# Recognizing a Campylobacter β-barrel protein with a helical minibinder

A β-sheet offers a partner few deep pockets, and most of its backbone polar groups are already paired with one another. A helical binder must recognize such a surface through its shallow relief and the loops along its edge. Here the target is an outer membrane beta-barrel domain protein from Campylobacter, and the binder is a 76-residue minibinder that meets it with two helices.

Target sequence: MANIAKFGFKTLVATALLSSVAQANFLDNTYVGVEGAILSTNIDASDGWRTDDPSDVIGELSLKFGKDFDIYRVWTGYSYKMESSDKSGVNDSNYSNNEIKFQSHNIILGAGYTPSINDSFKALIGAYAGVAITKGESIDTANNGSTEKVGDTKTGGIFGLKLGGIYAINDSNEIEFGLKSDYTSTGLEGYKNRMDYGAYLGYNYKF

Starting binder: SEEERAMLTFLHRMITFFISVLEEVLEELEEELEELQKDHDHDDEEEEETKFNIETTKIMLPVFREWRAEIIADLQ

Predicted structure:
Amino acid sequence: MANIAKFGFKTLVATALLSSVAQANFLDNTYVGVEGAILSTNIDASDGWRTDDPSDVIGELSLKFGKDFDIYRVWTGYSYKMESSDKSGVNDSNYSNNEIKFQSHNIILGAGYTPSINDSFKALIGAYAGVAITKGESIDTANNGSTEKVGDTKTGGIFGLKLGGIYAINDSNEIEFGLKSDYTSTGLEGYKNRMDYGAYLGYNYKF
Amino acid sequence: SEEERAMLTFLHRMITFFISVLEEVLEELEEELEELQKDHDHDDEEEEETKFNIETTKIMLPVFREWRAEIIADLQ
């Protein structure tokens, strides 16, 4: 998985660099967009403390810009994955539960294949990779009701895939929508592997 | 036009911020890798993940720096 993603992303980055040399003005072929997503998030708990892996349903908000070369696109963006929260039992009889919370800020570079379906509609098959800055908080509640809170913020990597469509309202305005899935290596002890998947909806303005 | 210059200015600020974050992240990851490689008991999987994150960051920066250069040239 990681090696295939690494090879594919390097190829798309090289393509983006070569394509940008051909532009007379930066805004030529440029688009800007906003995107929202609803994601199922699942994190491996690897330290044995919790009885269950954390999971939740969260929102993601993104701001992006990129280049549209008709049959493919390259983009960069910033996204915020809203705070998840999940309670679980604890493998220690002195504690009643653990609550774990995550939020992240991501900067990505993506590229995608956008074949025309008809005059107003293109498919999108894309991949993206980048960096994730993840804040995690762990809250243990003892049987007597007292709490202990530990938090950390770590940098890591993110890799994802998009499968969707782009509907052209007109020459300048588009609706983008589909499914996305990504993996984040968070760098957080005991909670390093995050998988998110869900649906997204976005709006793009083309220059 | 005024509108185009405003957008180029915004994109310049956005890409400059992205570059700054990535440069800081790269420095942090390279320090982490150095520490992992000095530790006799380091986890091989953790080392490989850090290397992947470093490589990802390194291949993003040239794209962003090129886009920034193009934006700056258009603002001149």

The complexes are computer models, and every binding outcome is a prediction drawn from them rather than a measurement. All mutations are in the binder, and each design is made from the running best, initially the starting sequence.

## Val63Asn and Glu70Trp

The design carrying Val63Asn and Glu70Trp scores far below the start. In helix 2, Val63 originally lies against target Leu17 and Leu109, and Glu70 against target Ser20 and Phe26. The mutant cannot be placed reliably. Burying an amide between leucines may be costly, as may fitting a bulky indole, but the effects are not separated.

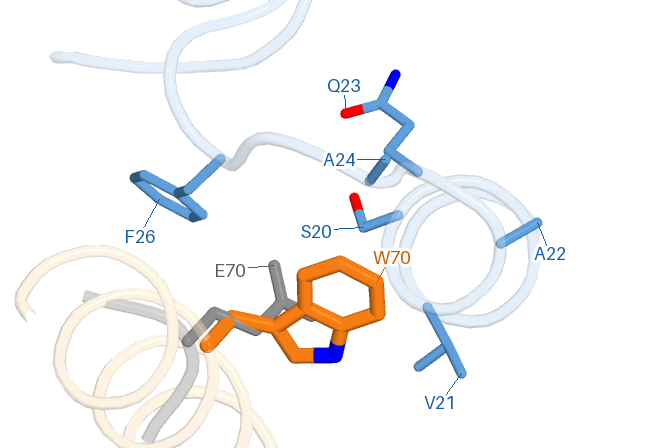
Glu70Trp near target Ser20 and Phe26, with the old side chain gray, the new one orange and target residues blue. Dashes in these pictures mark polar contacts in a single prediction; the description keeps to bonds found in a majority of the models.

## Ile59Leu and Trp67Leu

With Ile59Leu and Trp67Leu, predicted binding is much weaker. Binder Ile59 touches target Lys10 and Val13, while Trp67 spans target Phe26, Phe65, Val74 and Thr76. No dependable complex emerges for the mutant. Leucine probably cannot cover the indole's broad footprint, although altered branching at position 59 may contribute.

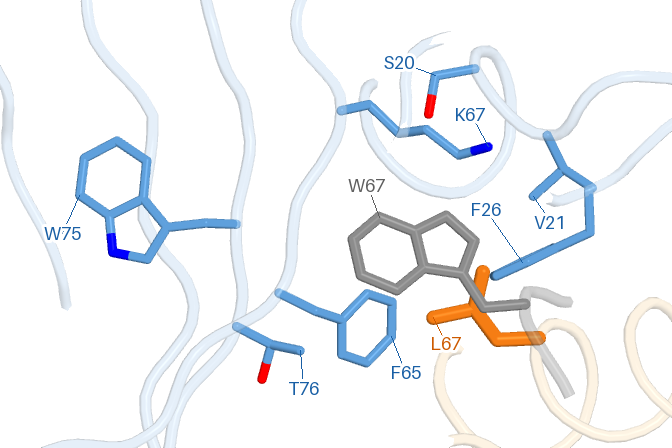
Trp67Leu among target Phe26, Phe65, Trp75 and Thr76.

## Glu28Lys and Glu49Lys

Glu28Lys and Glu49Lys together score far below the running best. Binder Glu28 only grazes target Thr155, whereas Glu49 hydrogen-bonds to target Ser185. The mutant's placement is uncertain, but lysine cannot accept that bond and might be repelled by nearby target Lys192.

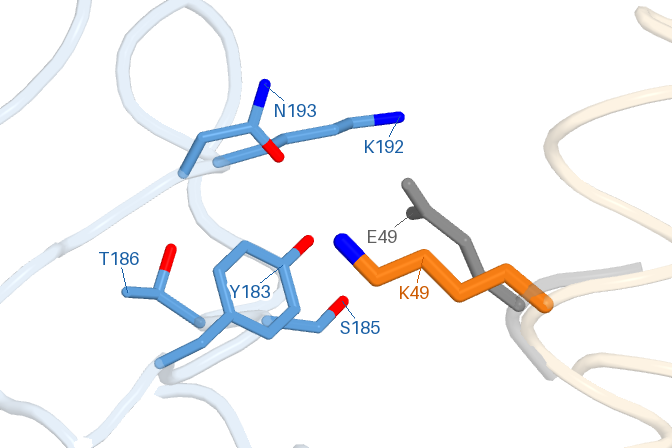
Glu49Lys overlaid on the earlier complex, near target Tyr183, Ser185 and Lys192.

## Glu55Ala

Glu55Ala leaves predicted binding about the same. Alanine gives up a salt bridge from helix 2 to target Lys10, and binder Asn53 and Ile59 also lose contacts. The ion pair apparently adds little, perhaps because attraction barely repays desolvation. The starting sequence remains the running best.

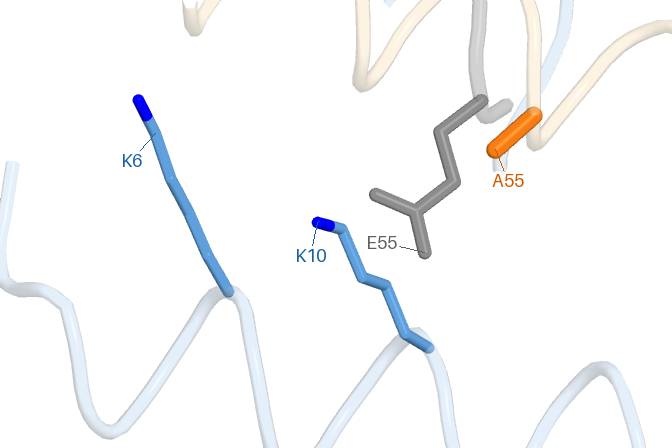
Glu55Ala beside target Lys6 and Lys10.

## Phe18Arg and Asp74Ser

Combining Phe18Arg with Asp74Ser gives a design that scores above the start and becomes the running best. In helix 1, Phe18 rests on target Thr76, Gly77, Tyr78 and Ile107. Arginine keeps the packing against the last three and hydrogen-bonds to the target's Thr76 side chain and Leu63 and Thr76 backbone. Binder Ser74 preserves aspartate's hydrogen bond to the backbone of target Phe26 while removing a charge beside a hydrophobic loop. Either change could account for the gain.

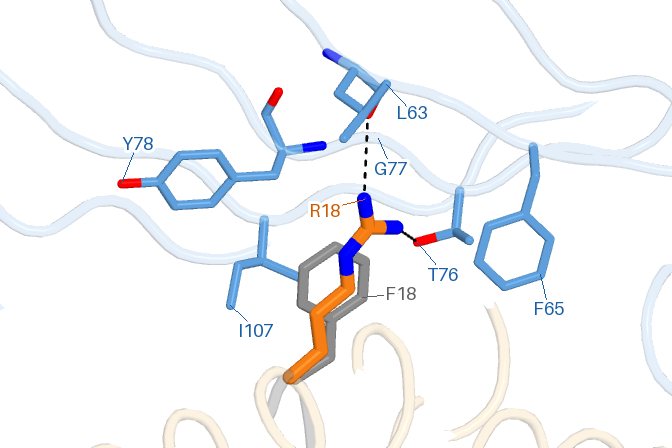
Phe18Arg facing target Leu63, Thr76, Tyr78 and Ile107.

## Glu28Lys and Glu48Met

Glu28Lys with Glu48Met scores level with the running best and is not retained. Lys28 loses the hydrogen bond that glutamate now makes to target Thr155, and binder position 48 makes no lasting contact as either residue. Tolerance of Lys28 here suggests that Glu49Lys was the costlier half of the earlier double charge reversal.

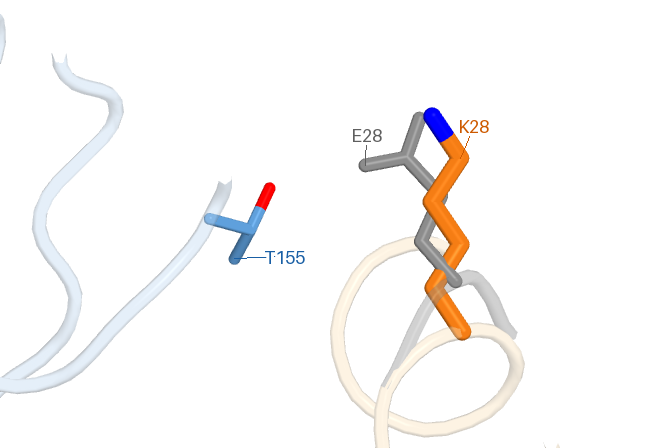
Glu28Lys beside target Thr155.

## Glu4Lys

After Glu4Lys, predicted binding is essentially unchanged, and the running best stands. This residue near the start of helix 1 leaves target Leu27 and just brushes target Tyr205. The binder shifts, gaining contacts with target Val32, Leu63 and Tyr205 while losing some with Phe26 and Ile107. The exchanges appear to cancel.

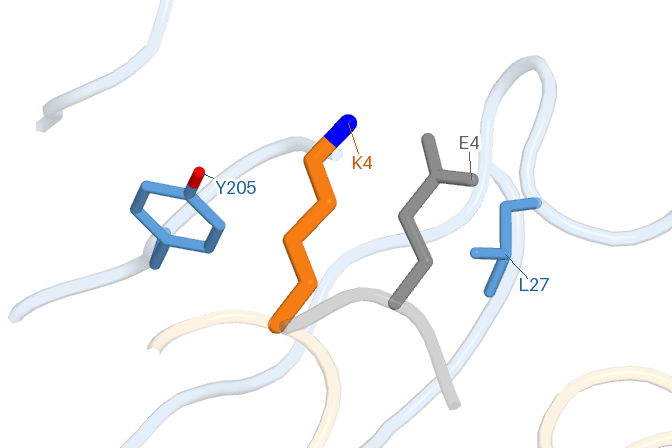
Glu4Lys with target Leu27 and Tyr205.

## Leu29Phe

Leu29Phe makes predicted binding stronger and is carried forward. Leucine at this helix 1 position scarcely reaches target Thr155, but phenylalanine lies across target Val131, Thr155 and Gly156. Glycine leaves the strand backbone uncovered, so a flat ring plausibly fills space that the shorter leucine leaves open.

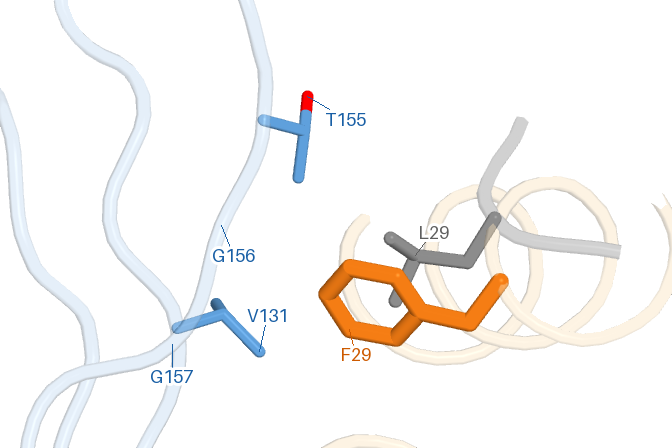
Leu29Phe over target Val131, Thr155 and Gly156.

## Arg18Ala

The Arg18Ala design scores below the running best. Alanine still touches target Ile107 but loses the hydrogen bond to Thr76 and the packing against Gly77 and Tyr78. A new contact between binder Met7 and target Val32 does not compensate. Position 18 seems to need a side chain large enough to cover this patch.

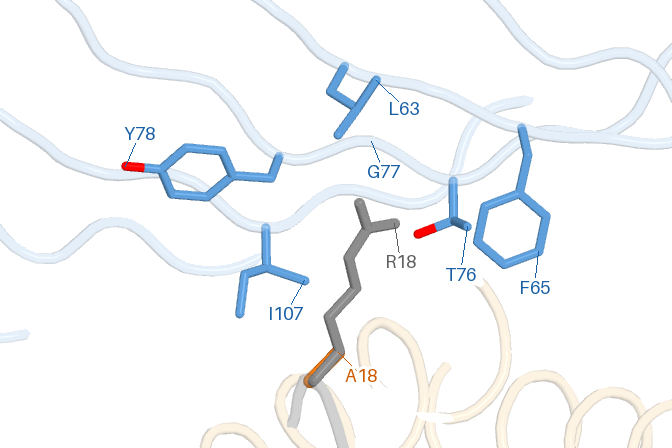
Arg18Ala opposite target Thr76, Gly77, Tyr78 and Ile107.

## Glu4Asp and Leu8Phe

When Glu4Asp accompanies Leu8Phe, predicted binding is far weaker. Asp4 keeps the contact with target Leu27. Leu8 meets both target Phe26 and Leu27, but Phe8 meets only Leu27. The rigid ring may fit this loop poorly, though such modest contact changes do not explain so large a loss.

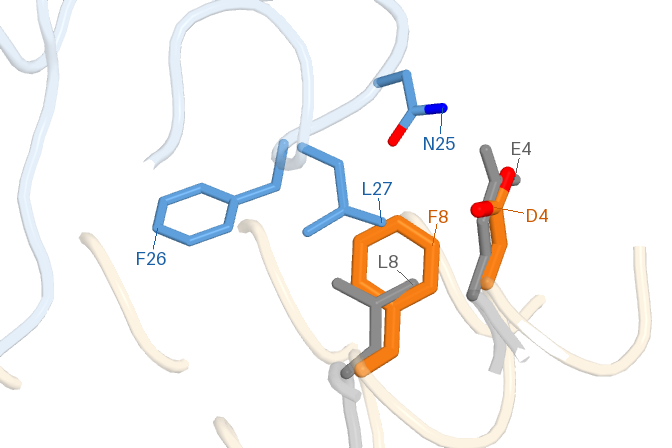
Leu8Phe and Glu4Asp beside target Asn25, Phe26 and Leu27.

## Val25His

Val25His scores far below the running best. Valine in helix 1 sits against target Val131 and Thr155; histidine trades Val131 for target Ile133 and adds a hydrogen bond to Thr155. That bond probably fails to repay the replacement of a compact hydrophobic group with a larger, polar ring.

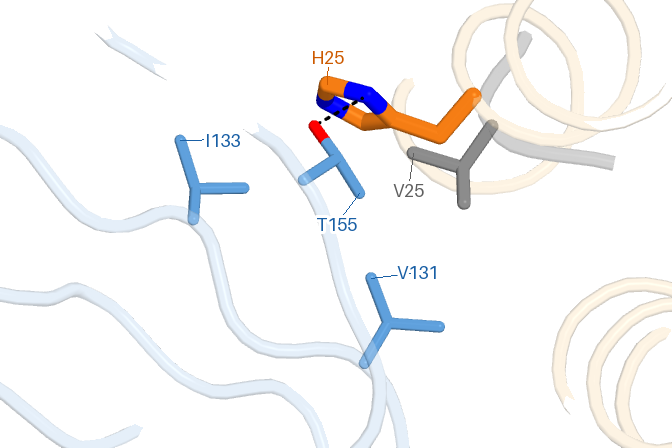
Val25His among target Val131, Ile133 and Thr155.

## Phe29Gly and Glu70Ala

Phe29Gly and Glu70Ala yield much weaker predicted binding. Glycine loses the ring's contacts with target Val131, Thr155 and Gly156, and Ala70 only skims target Phe26, against which glutamate rested. The salt bridge from binder Glu46 to target Lys192 also disappears. Lost aromatic packing and glycine's poor helix propensity are likely causes, but Ala70 may share the cost.

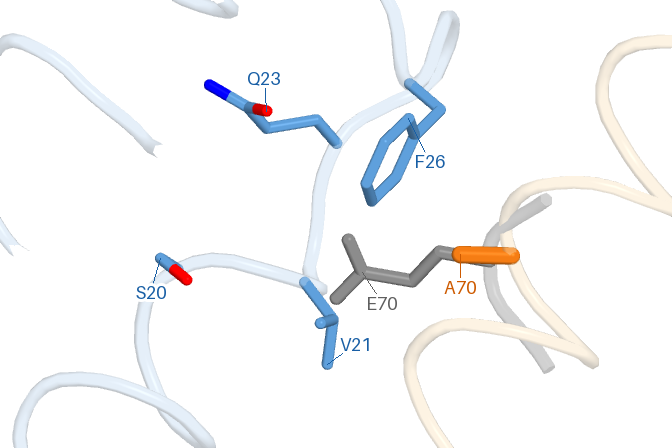
Glu70Ala near target Ser20, Val21 and Phe26.

## Arg18Phe and Glu55Ala

With Arg18Phe and Glu55Ala, the design scores above the running best and replaces it. The restored Phe18 covers target Thr76, Gly77, Tyr78 and Ile107 without arginine's hydrogen bond, and Ala55 again forgoes the salt bridge to target Lys10. Because Glu55Ala alone was neutral in an earlier background, the ring is the likelier contributor. That would also point to Asp74Ser for the earlier paired gain, although neither inference is tested directly.

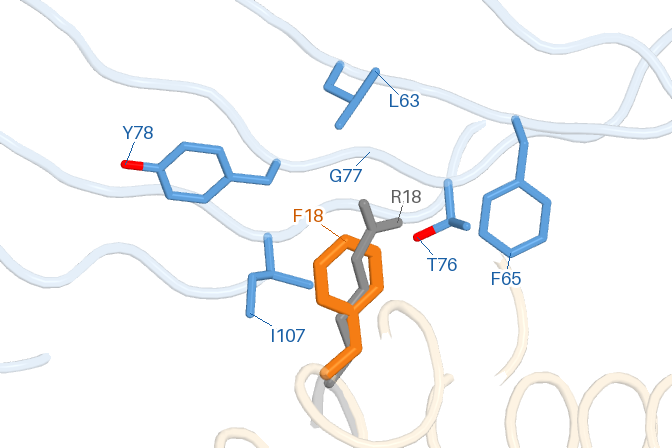
Arg18Phe against target Thr76, Gly77, Tyr78 and Ile107.

## Leu11Val and Ile15Pro

Leu11Val paired with Ile15Pro scores far below the running best. Binder Leu11 reaches target Phe26, Val32 and Phe65, and Ile15 also meets Phe65. The mutant has no well-defined binding mode. Valine shortens the reach, while proline removes a backbone hydrogen-bond donor and may bend helix 1.

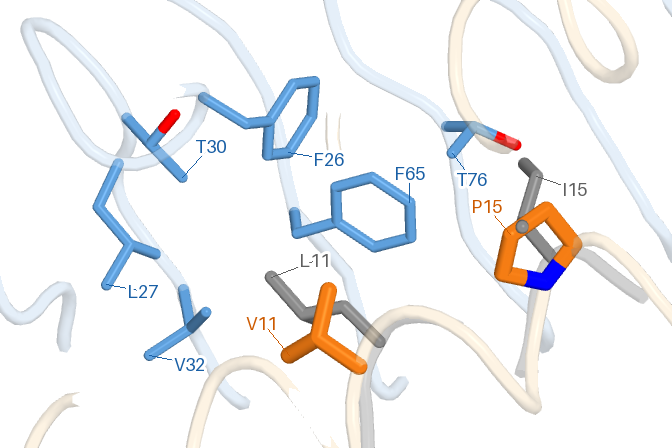
Leu11Val and Ile15Pro superimposed on the earlier complex, near target Phe26, Val32 and Phe65.

## Ile15Val and Glu70Ile

Ile15Val and Glu70Ile make no appreciable difference to predicted binding, and neither is kept. The smaller Val15 nearly loses touch with target Phe65, while Ile70 retains target Phe26 and adds Ser20. The changes may offset each other, or both may be minor.

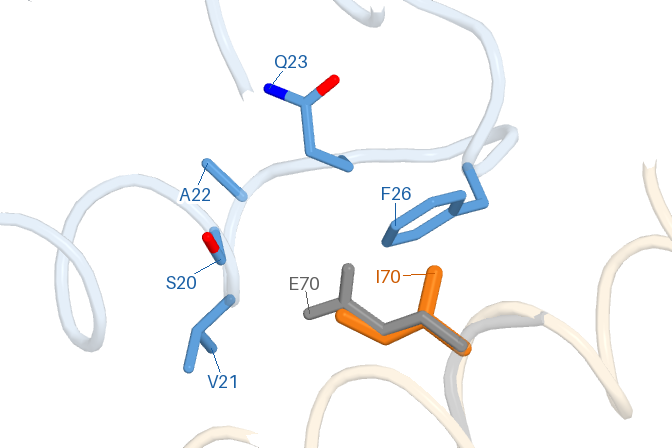
Glu70Ile beside target Ser20 and Phe26.

## Glu4Leu and Met60Phe

For Glu4Leu with Met60Phe, predicted binding is far weaker. Binder Glu4 touches target Leu27, and Met60 in helix 2 nestles among target Ile107, Ile108, Leu109 and Gly130. The mutant's position on the target is unresolved. Since position 4 tolerates lysine, the likelier difficulty is a rigid ring replacing flexible methionine, although Leu4 cannot be excluded.

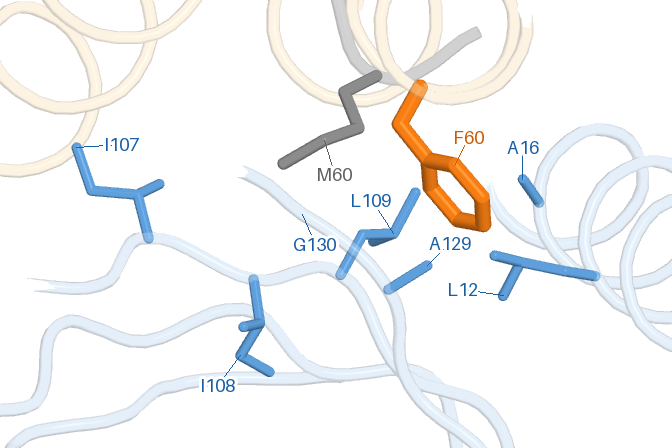
Met60Phe overlaid on the earlier complex, among target Ile107, Leu109 and Gly130.

## The resulting design

The overall best carries Leu29Phe, Glu55Ala and Asp74Ser, with position 18 back to its original phenylalanine. It scores far above the start, and its interface is modelled with confidence.

Final binder: SEEERAMLTFLHRMITFFISVLEEVLEEFEEELEELQKDHDHDDEEEEETKFNIATTKIMLPVFREWRAEIIASLQ

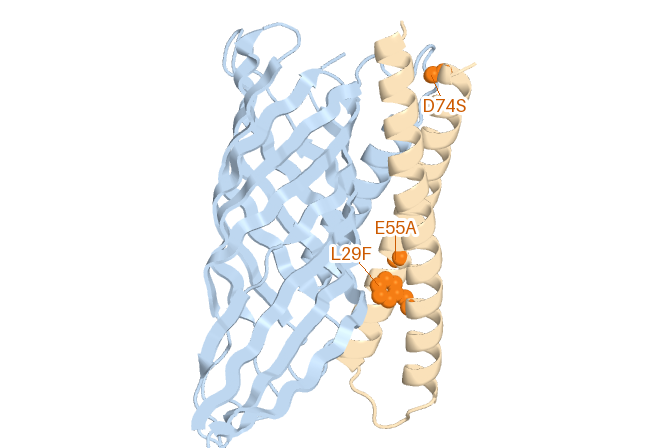
The whole final complex, with the target pale blue, the binder pale orange and the side chains of Phe29, Ala55 and Ser74 as orange spheres.

## What this target wants from a binder

The predictions favor broad hydrophobic coverage of the strands, with aromatic rings at particular places: binder Phe18 over target Gly77, Phe29 over target Gly156, and Trp67 against target Phe26 and Phe65. Around them, they favor a compact nonpolar Val25 and, on the less direct evidence of paired mutations, the aliphatic side chains of binder Leu8, Leu11, Met60 and Val63.

Among the binder's polar positions, the favored design has a small neutral hydrogen-bonding residue at 74 and keeps Glu46 and Glu49 near target Lys192 and Tyr183. The glutamates at binder positions 4, 28 and 55 appear replaceable.

The predictions discourage very small residues at binder positions 18 and 29 and histidine at 25. More tentatively, they disfavor rings at 8 and 60, proline at 15, lysine at 49, a polar residue at 63 and a smaller one at 67. On this surface, a close nonpolar fit seems to count for more than an added hydrogen bond.